Interviewer: Our target is the FKBP-type PPIase domain of trigger factor from Rhodospirillum centenum, paired with a 93-residue minibinder.

Target: GDIVVIDFDGSVDGEKRPGMKGEDHELELGSGSFIPGFEDQLVGAAKGEHRTVTVTFPENYHAAELSGKEAVFEVDVKDIRVPKAA

Starting binder: SNYTPEEAAQEALSYLILRPGPPPEREQLKVLRRLEIVYENGSEELAKEVVKEALKAPPEYSKPVEEAMRESKDPKERLRLFIEKFRKFIENQ

Co-folded model of the target and the binder:
């Protein structure tokens, strides 16, 4: 799928914690390389668009304190890169 | 653009925490560079926080952090050791 370049700033249960903010992340939509449900909410986004993305971490997440928790990310789409058709 | 050590720490940790596995290969070098900024320009307390949070990463990263912690008690040295182990991981892929 498309590669989006995003800035994001997230909170878990309304609270900031380390590792929830990033800039210029490259994310291939449909790759499964990010938290489940995150990529789906960026499908069809336009360059320059802002989206509020809400996800729930899986129950068996590697950062155990995040397991099952709801996170809300404010996401800015900086760029969209379309890979060559396969 | 220039990152403060605190911004570099947030950036590095976002790659380690928010992904179920290793970041894409091209972004692994960004993680490495952010960790280096924390080591070079950050406080001992920031280094300690980064190491503590990196323990929560997937095993590909948390195991090297555990090794670094066994090899030294100094927070800045632990971060340096983690950086070296992560660099070797990148080189061996």
């Amino acid at each position: 799928g498309d590669i989006v370049v995003i800035d994001f700033d997230g909170s878990v249960d309304g609270e900031k914690r380390p590792g929830m903010k990033g800039e210029d992340h490259e994310l291939e939509l449909g790759s499964g390389s990010f938290i489940p449900g995150f990529e789906d909410q960026l499908v069809g986004a336009a360059k320059g668009e802002h989206r509020t993305v809400t996800v729930t971490f899986p129950e068996n997440y590697h950062a155990a304190e995040l397991s099952g928790k709801e996170a809300v990310f404010e996401v800015d789409v900086k760029d969209i890169r379309v890979p060559k058709a396969a | 653009s220039n990152y403060t050590p605190e911004e570099a720490a947030q950036e590095a940790l976002s790659y380690l925490i928010l992904r179920p596995g290793p970041p894409p290969e091209r972004e692994q070098l960004k993680v490495l560079r952010r960790l280096e900024i924390v080591y070079e320009n950050g406080s001992e307390e920031l280094a300690k926080e980064v190491v503590k949070e990196a323990l929560k990463a997937p095993p590909e990263y948390s195991k090297p952090v555990e090794e670094a912690m066994r090899e030294s008690k100094d927070p800045k040295e632990r971060l340096r050791l983690f950086i070296e182990k992560f660099r070797k991981f990148i080189e061996n892929q």

What is the site like?

Designer: It is a hydrophobic pocket, formed by target F8, M20, F34, I35, F57 and F73, with a polar, charged rim. Binder L18, on helix 1, sits inside. Every structure and outcome here is predicted by modelling, not measured.

Interviewer: Each trial alters the parent, the best binder so far. Should we expect the swaps L18F+K56I to improve it?

Designer: No, expect a steep decline. In the parent, L18 fills the pocket and K56, on helix 3, forms a salt bridge with target E65. The variant cannot be placed reliably, so neither swap can be singled out.

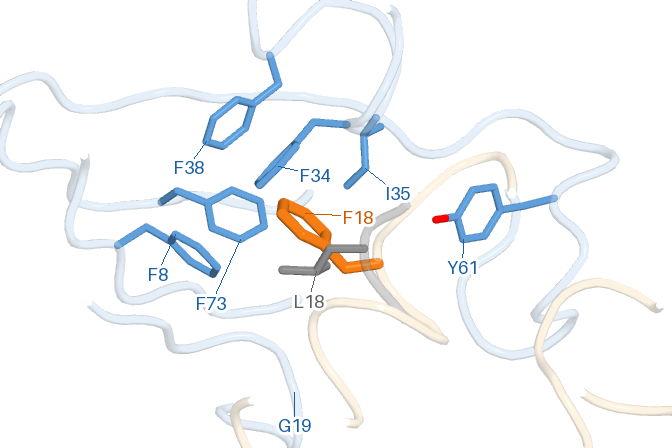
L18F beside target F8, F34 and F73, with the old side chain gray, the new one orange and target residues blue. Throughout, dashed lines are the polar contacts of just the one model drawn; the text follows the consensus of the predictions, so the two can differ.

Interviewer: Does L18F+P58Q compromise recognition?

Designer: Yes, predicted recognition suffers. F18 stays in the pocket but loses leucine's packing against target M20 and its backbone hydrogen bond to target I35. Loop residue 58 still rests on target H62. The larger ring may fit less well, though it isn't isolated here.

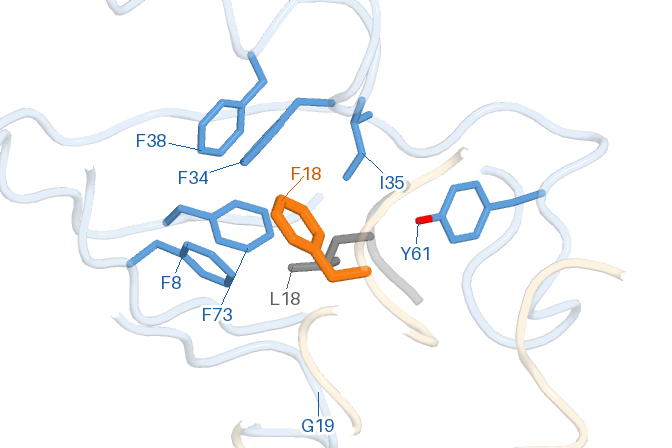
L18F among target F8, F34, I35, F38 and Y61.

Interviewer: How does S14Q+L18K+R19Y+E27I alter recognition?

Designer: It worsens in the model, and the binder sits differently. Q14 loses serine's hydrogen bond to target H25, K18 lands near positive target R17, Y19 meets target F8 and H25, and I27 makes no lasting contact. A charge probably suits the oily pocket poorly, but four swaps share this result.

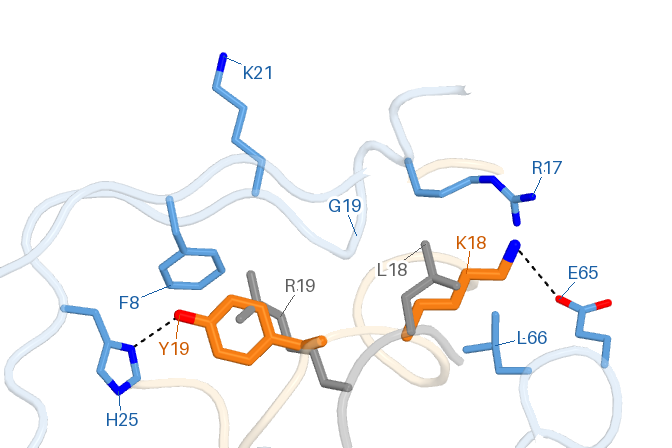
L18K and R19Y near target F8, R17 and H25, with the old binder overlaid on the new pose.

Interviewer: Could E11D+I17T+K30R+K56R cost the binder some grip?

Designer: Yes, the predicted grip loosens greatly. On helix 1, the shorter D11 stops packing against target G22 and E23, and T17 loses a backbone hydrogen bond to target H62. R30 bonds to target D24's backbone and R56 keeps the salt bridge, but binder L18 loses its packing against target I35. Even mostly conservative swaps can disturb a fit.

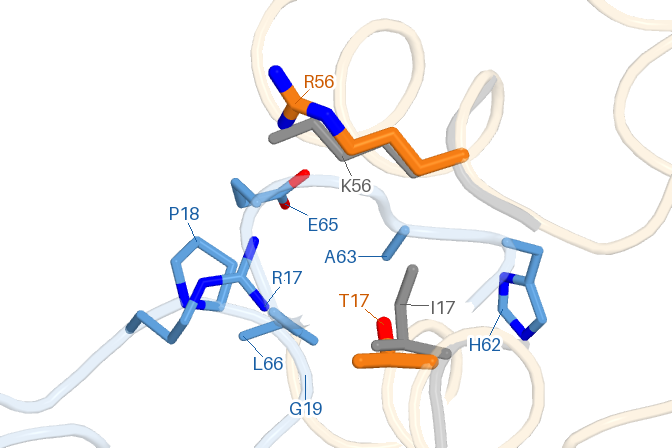
K56R and I17T near target G19, H62 and E65.

Interviewer: Your verdict on I17E+R26Y: tighter, looser or the same?

Designer: Much looser, by prediction. The parent's I17 backbone bonds to target Y61 and H62, while R26, on helix 2, pairs with target E26. Adding an acid beside the pocket or removing that pairing could hurt, but no dependable complex emerges to tell us.

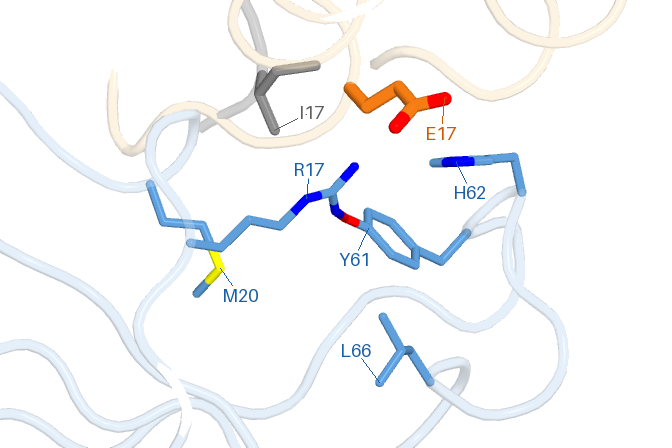
I17E near target M20, Y61 and H62.

Interviewer: Would you estimate that E60M strengthens, weakens or preserves binding?

Designer: Weakens it sharply, by this estimate. Binder E60, on helix 4, has no stable contact with the target, and the variant's placement is uncertain. Contacts don't explain this one.

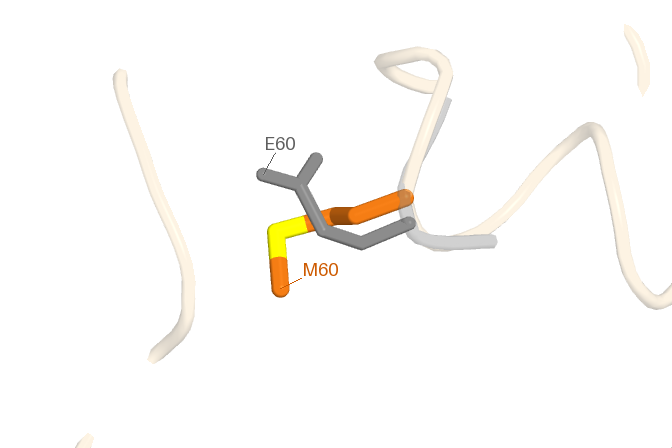
E60M overlaid on the parent's pose, with no target residue close enough to draw.

Interviewer: If we introduce L13F+I17A, should the binder improve?

Designer: No, expect a large decline. F13 leans on target P18, which leucine only grazed, but A17 loses the backbone bond to target H62. Binder L18's packing against target I35 goes too, as does binder E53's salt bridge to target R17. Isoleucine may help seat helix 1, though it never changes alone.

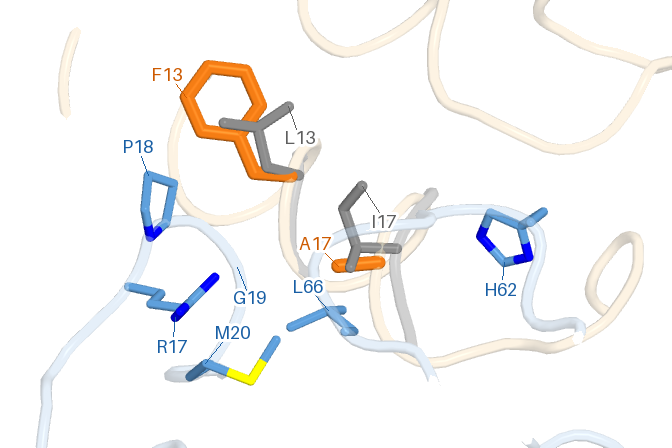
I17A and L13F near target P18, G19 and H62.

Interviewer: Does P58D compromise recognition?

Designer: No, predicted recognition is essentially unaffected. Aspartate lies against target H62 as proline did and adds a backbone hydrogen bond to it. This loop apparently doesn't need proline's ring.

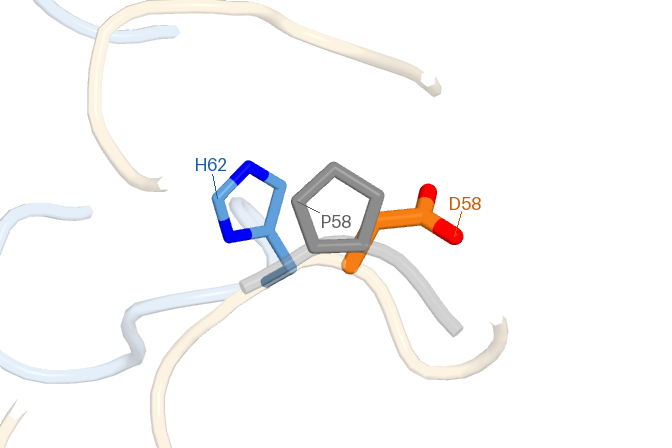
P58D beside target H62.

Interviewer: How does E11Q+R19Y alter recognition?

Designer: It improves in the model, and this becomes the parent. Q11 replaces a negative charge near target E23 with an amide that hydrogen-bonds to it. In the loop after helix 1, Y19 keeps arginine's packing against target S33 and F34, and adds packing and a hydrogen bond with target H25. Either swap could be responsible.

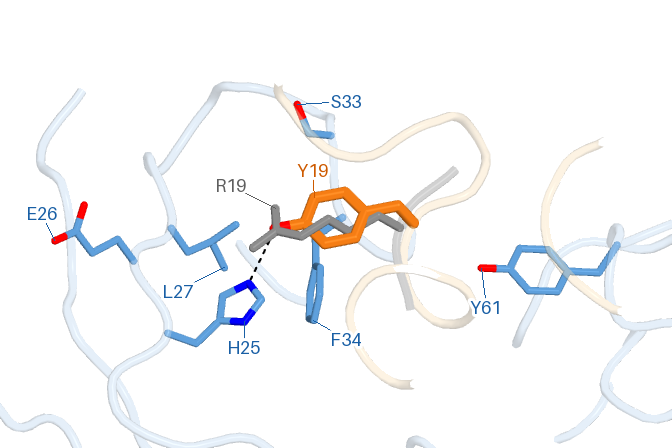
R19Y beside target H25, S33 and F34.

Interviewer: Could Q10E+L16F+E27N+V31A cost some grip?

Designer: No, the predicted grip tightens, and all four carry forward. Where Q10 bonded to the backbone of target G19, E10 also reaches those of M20 and K21, plausibly because a carboxylate suits a row of backbone NH groups. N27, on helix 2, trades a like charge near target E26 for a bond to its backbone. Residue 16 still only brushes target H62, and residue 31 has no lasting contact.

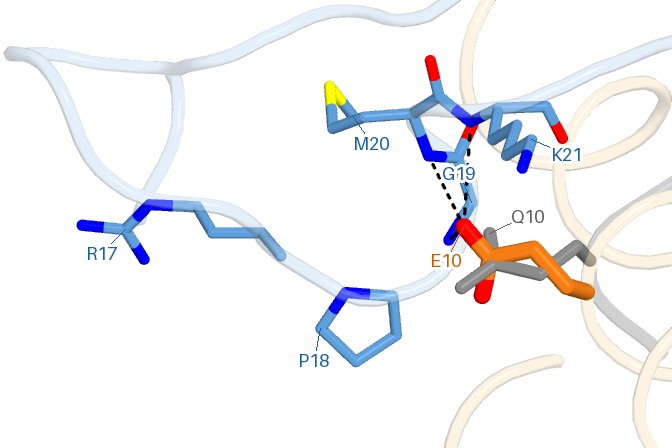
Q10E beside target G19, M20 and K21.

Interviewer: Tighter, looser or the same for E10N+Q11N+L18N+A57L?

Designer: Far looser, as modelled. N18 keeps the backbone bond to target I35 but packs against only F34 and F73 in the pocket. N10 retains just the bond to target G19, N11 trades packing against target E23 for a bond to its backbone, and L57 makes no stable contact. A small polar residue probably leaves the pocket poorly filled, though the other swaps may contribute.

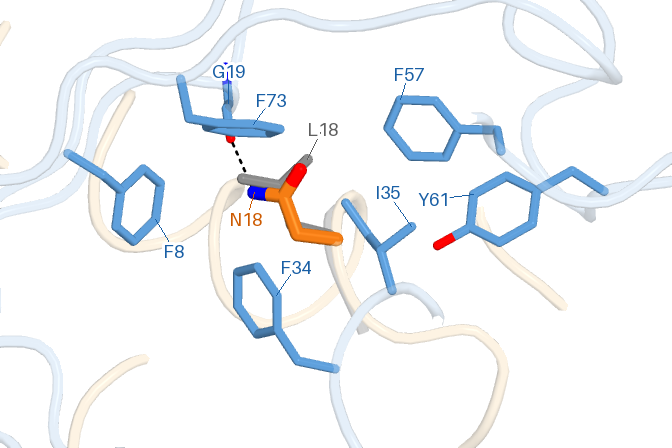
L18N among target F34, I35 and F73.

Interviewer: What is your estimate for K30L+K56E?

Designer: Binding is expected to weaken. Binder K30 and K56 form salt bridges with target E26 and E65 respectively. L30 merely touches its former partner, and E56 puts acid beside acid. Losing these charge pairs is the likely cost.

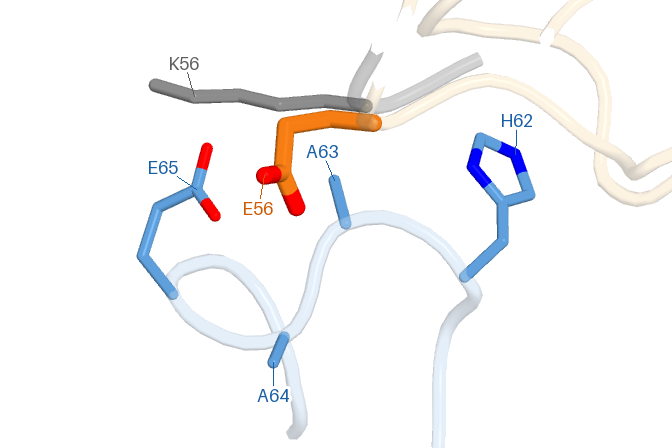
K56E near target H62, A63 and E65.

Interviewer: Should we expect L18Y to improve the binder?

Designer: No, expect a severe decline, this time from one swap alone. The binder shifts, and Y18 leaves the pocket's phenylalanines to hydrogen-bond with target R17 and E65. Its bulk and hydroxyl seem ill suited to the space leucine fills.

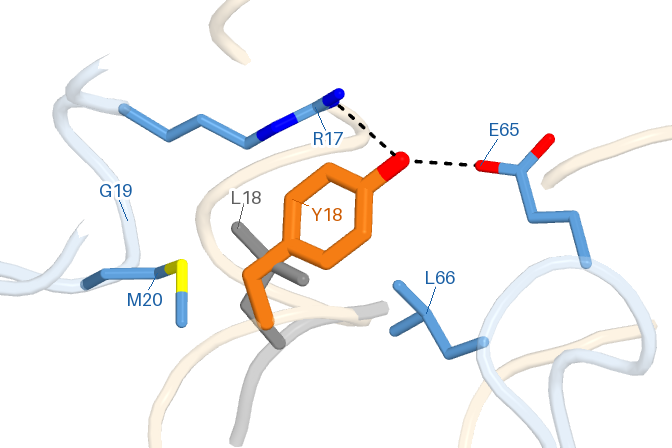
L18Y near target R17, M20 and E65, with the old binder overlaid on the new pose.

Interviewer: Does E10D+L79I compromise recognition?

Designer: No, it is predicted to stay about level, and the parent stands. The shorter D10 keeps the backbone bond to target G19 but loses those to M20 and K21, so the full set appears dispensable. Residue 79, on helix 5, has no lasting target contact either way.

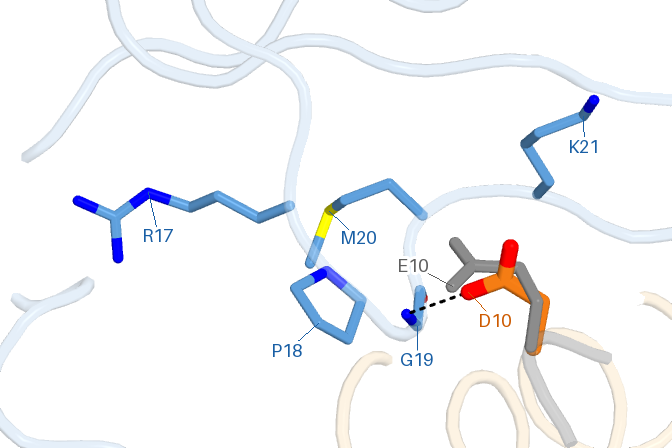
E10D beside target G19, M20 and K21.

Interviewer: How does Y15R alter recognition?

Designer: Hardly at all in the model, so tyrosine stays. On helix 1, arginine likewise lies against target H25 and bonds to the backbones of target E23 and D24. Both offer a long body and a polar tip, which may explain the tie.

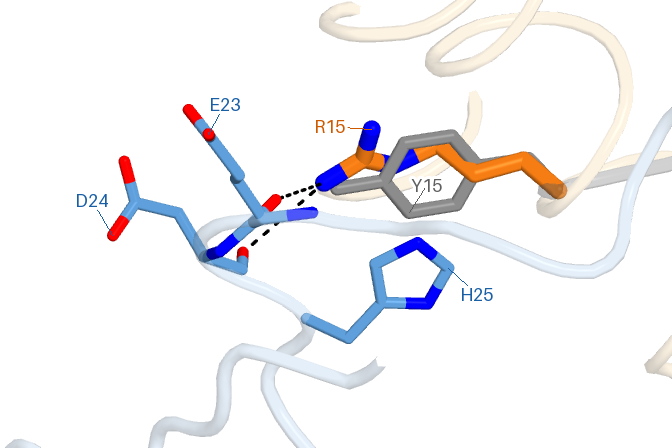
Y15R beside target E23, D24 and H25.

Interviewer: Could P23M cost some grip?

Designer: No, the computed grip tightens, and the swap is kept. Neither residue at this loop position contacts the target consistently. Elsewhere, binder Y3 moves its hydrogen bond from target E23 to D24, and other bonds come and go. Removing proline might let the loop settle differently, but the contacts give no clear reason.

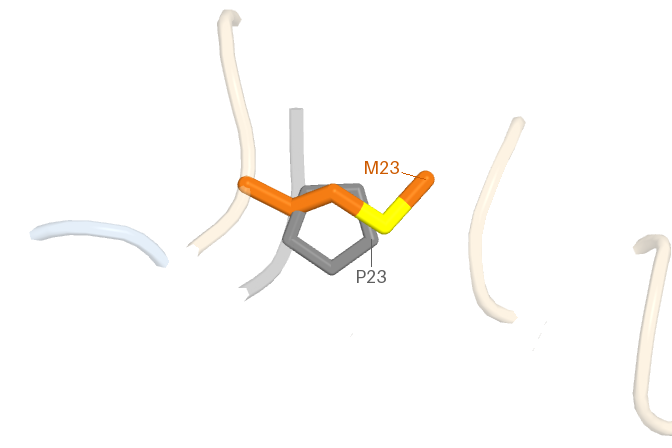
P23M, with no target residue close enough to draw.

Interviewer: Which design is best overall?

Designer: The one carrying Q10E+E11Q+L16F+R19Y+P23M+E27N+V31A. It is predicted to bind far better than the start, with a confidently modelled interface.

Final binder: SNYTPEEAAEQALSYFILYPGPMPERNQLKALRRLEIVYENGSEELAKEVVKEALKAPPEYSKPVEEAMRESKDPKERLRLFIEKFRKFIENQ

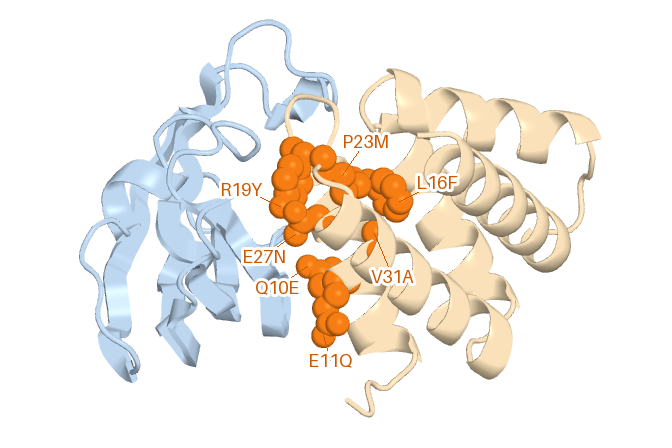
The final complex, with the target pale blue, the binder pale orange and side chains that differ from the start as orange spheres.

Interviewer: So what does this target want from a binder?

Designer: The predictions favor leucine at binder position 18, filling the pocket while its backbone bonds to target I35, with isoleucine kept at 17. Around that anchor they favor an acid at 10 facing the target's G19 loop, tyrosine at 19, and tyrosine or arginine at 15, the latter two positions lying against target H25. Along the acidic rim, they favor neutral amides at binder 11 and 27 and lysines at 30 and 56. Many of these preferences come from combined swaps, so individual credit is uncertain.

Away from direct contact, the predictions prefer methionine to proline at binder 23, and glutamate to methionine at 60. They argue against aromatic, polar or charged replacements at 18, and against giving up the salt bridges to target E26 and E65.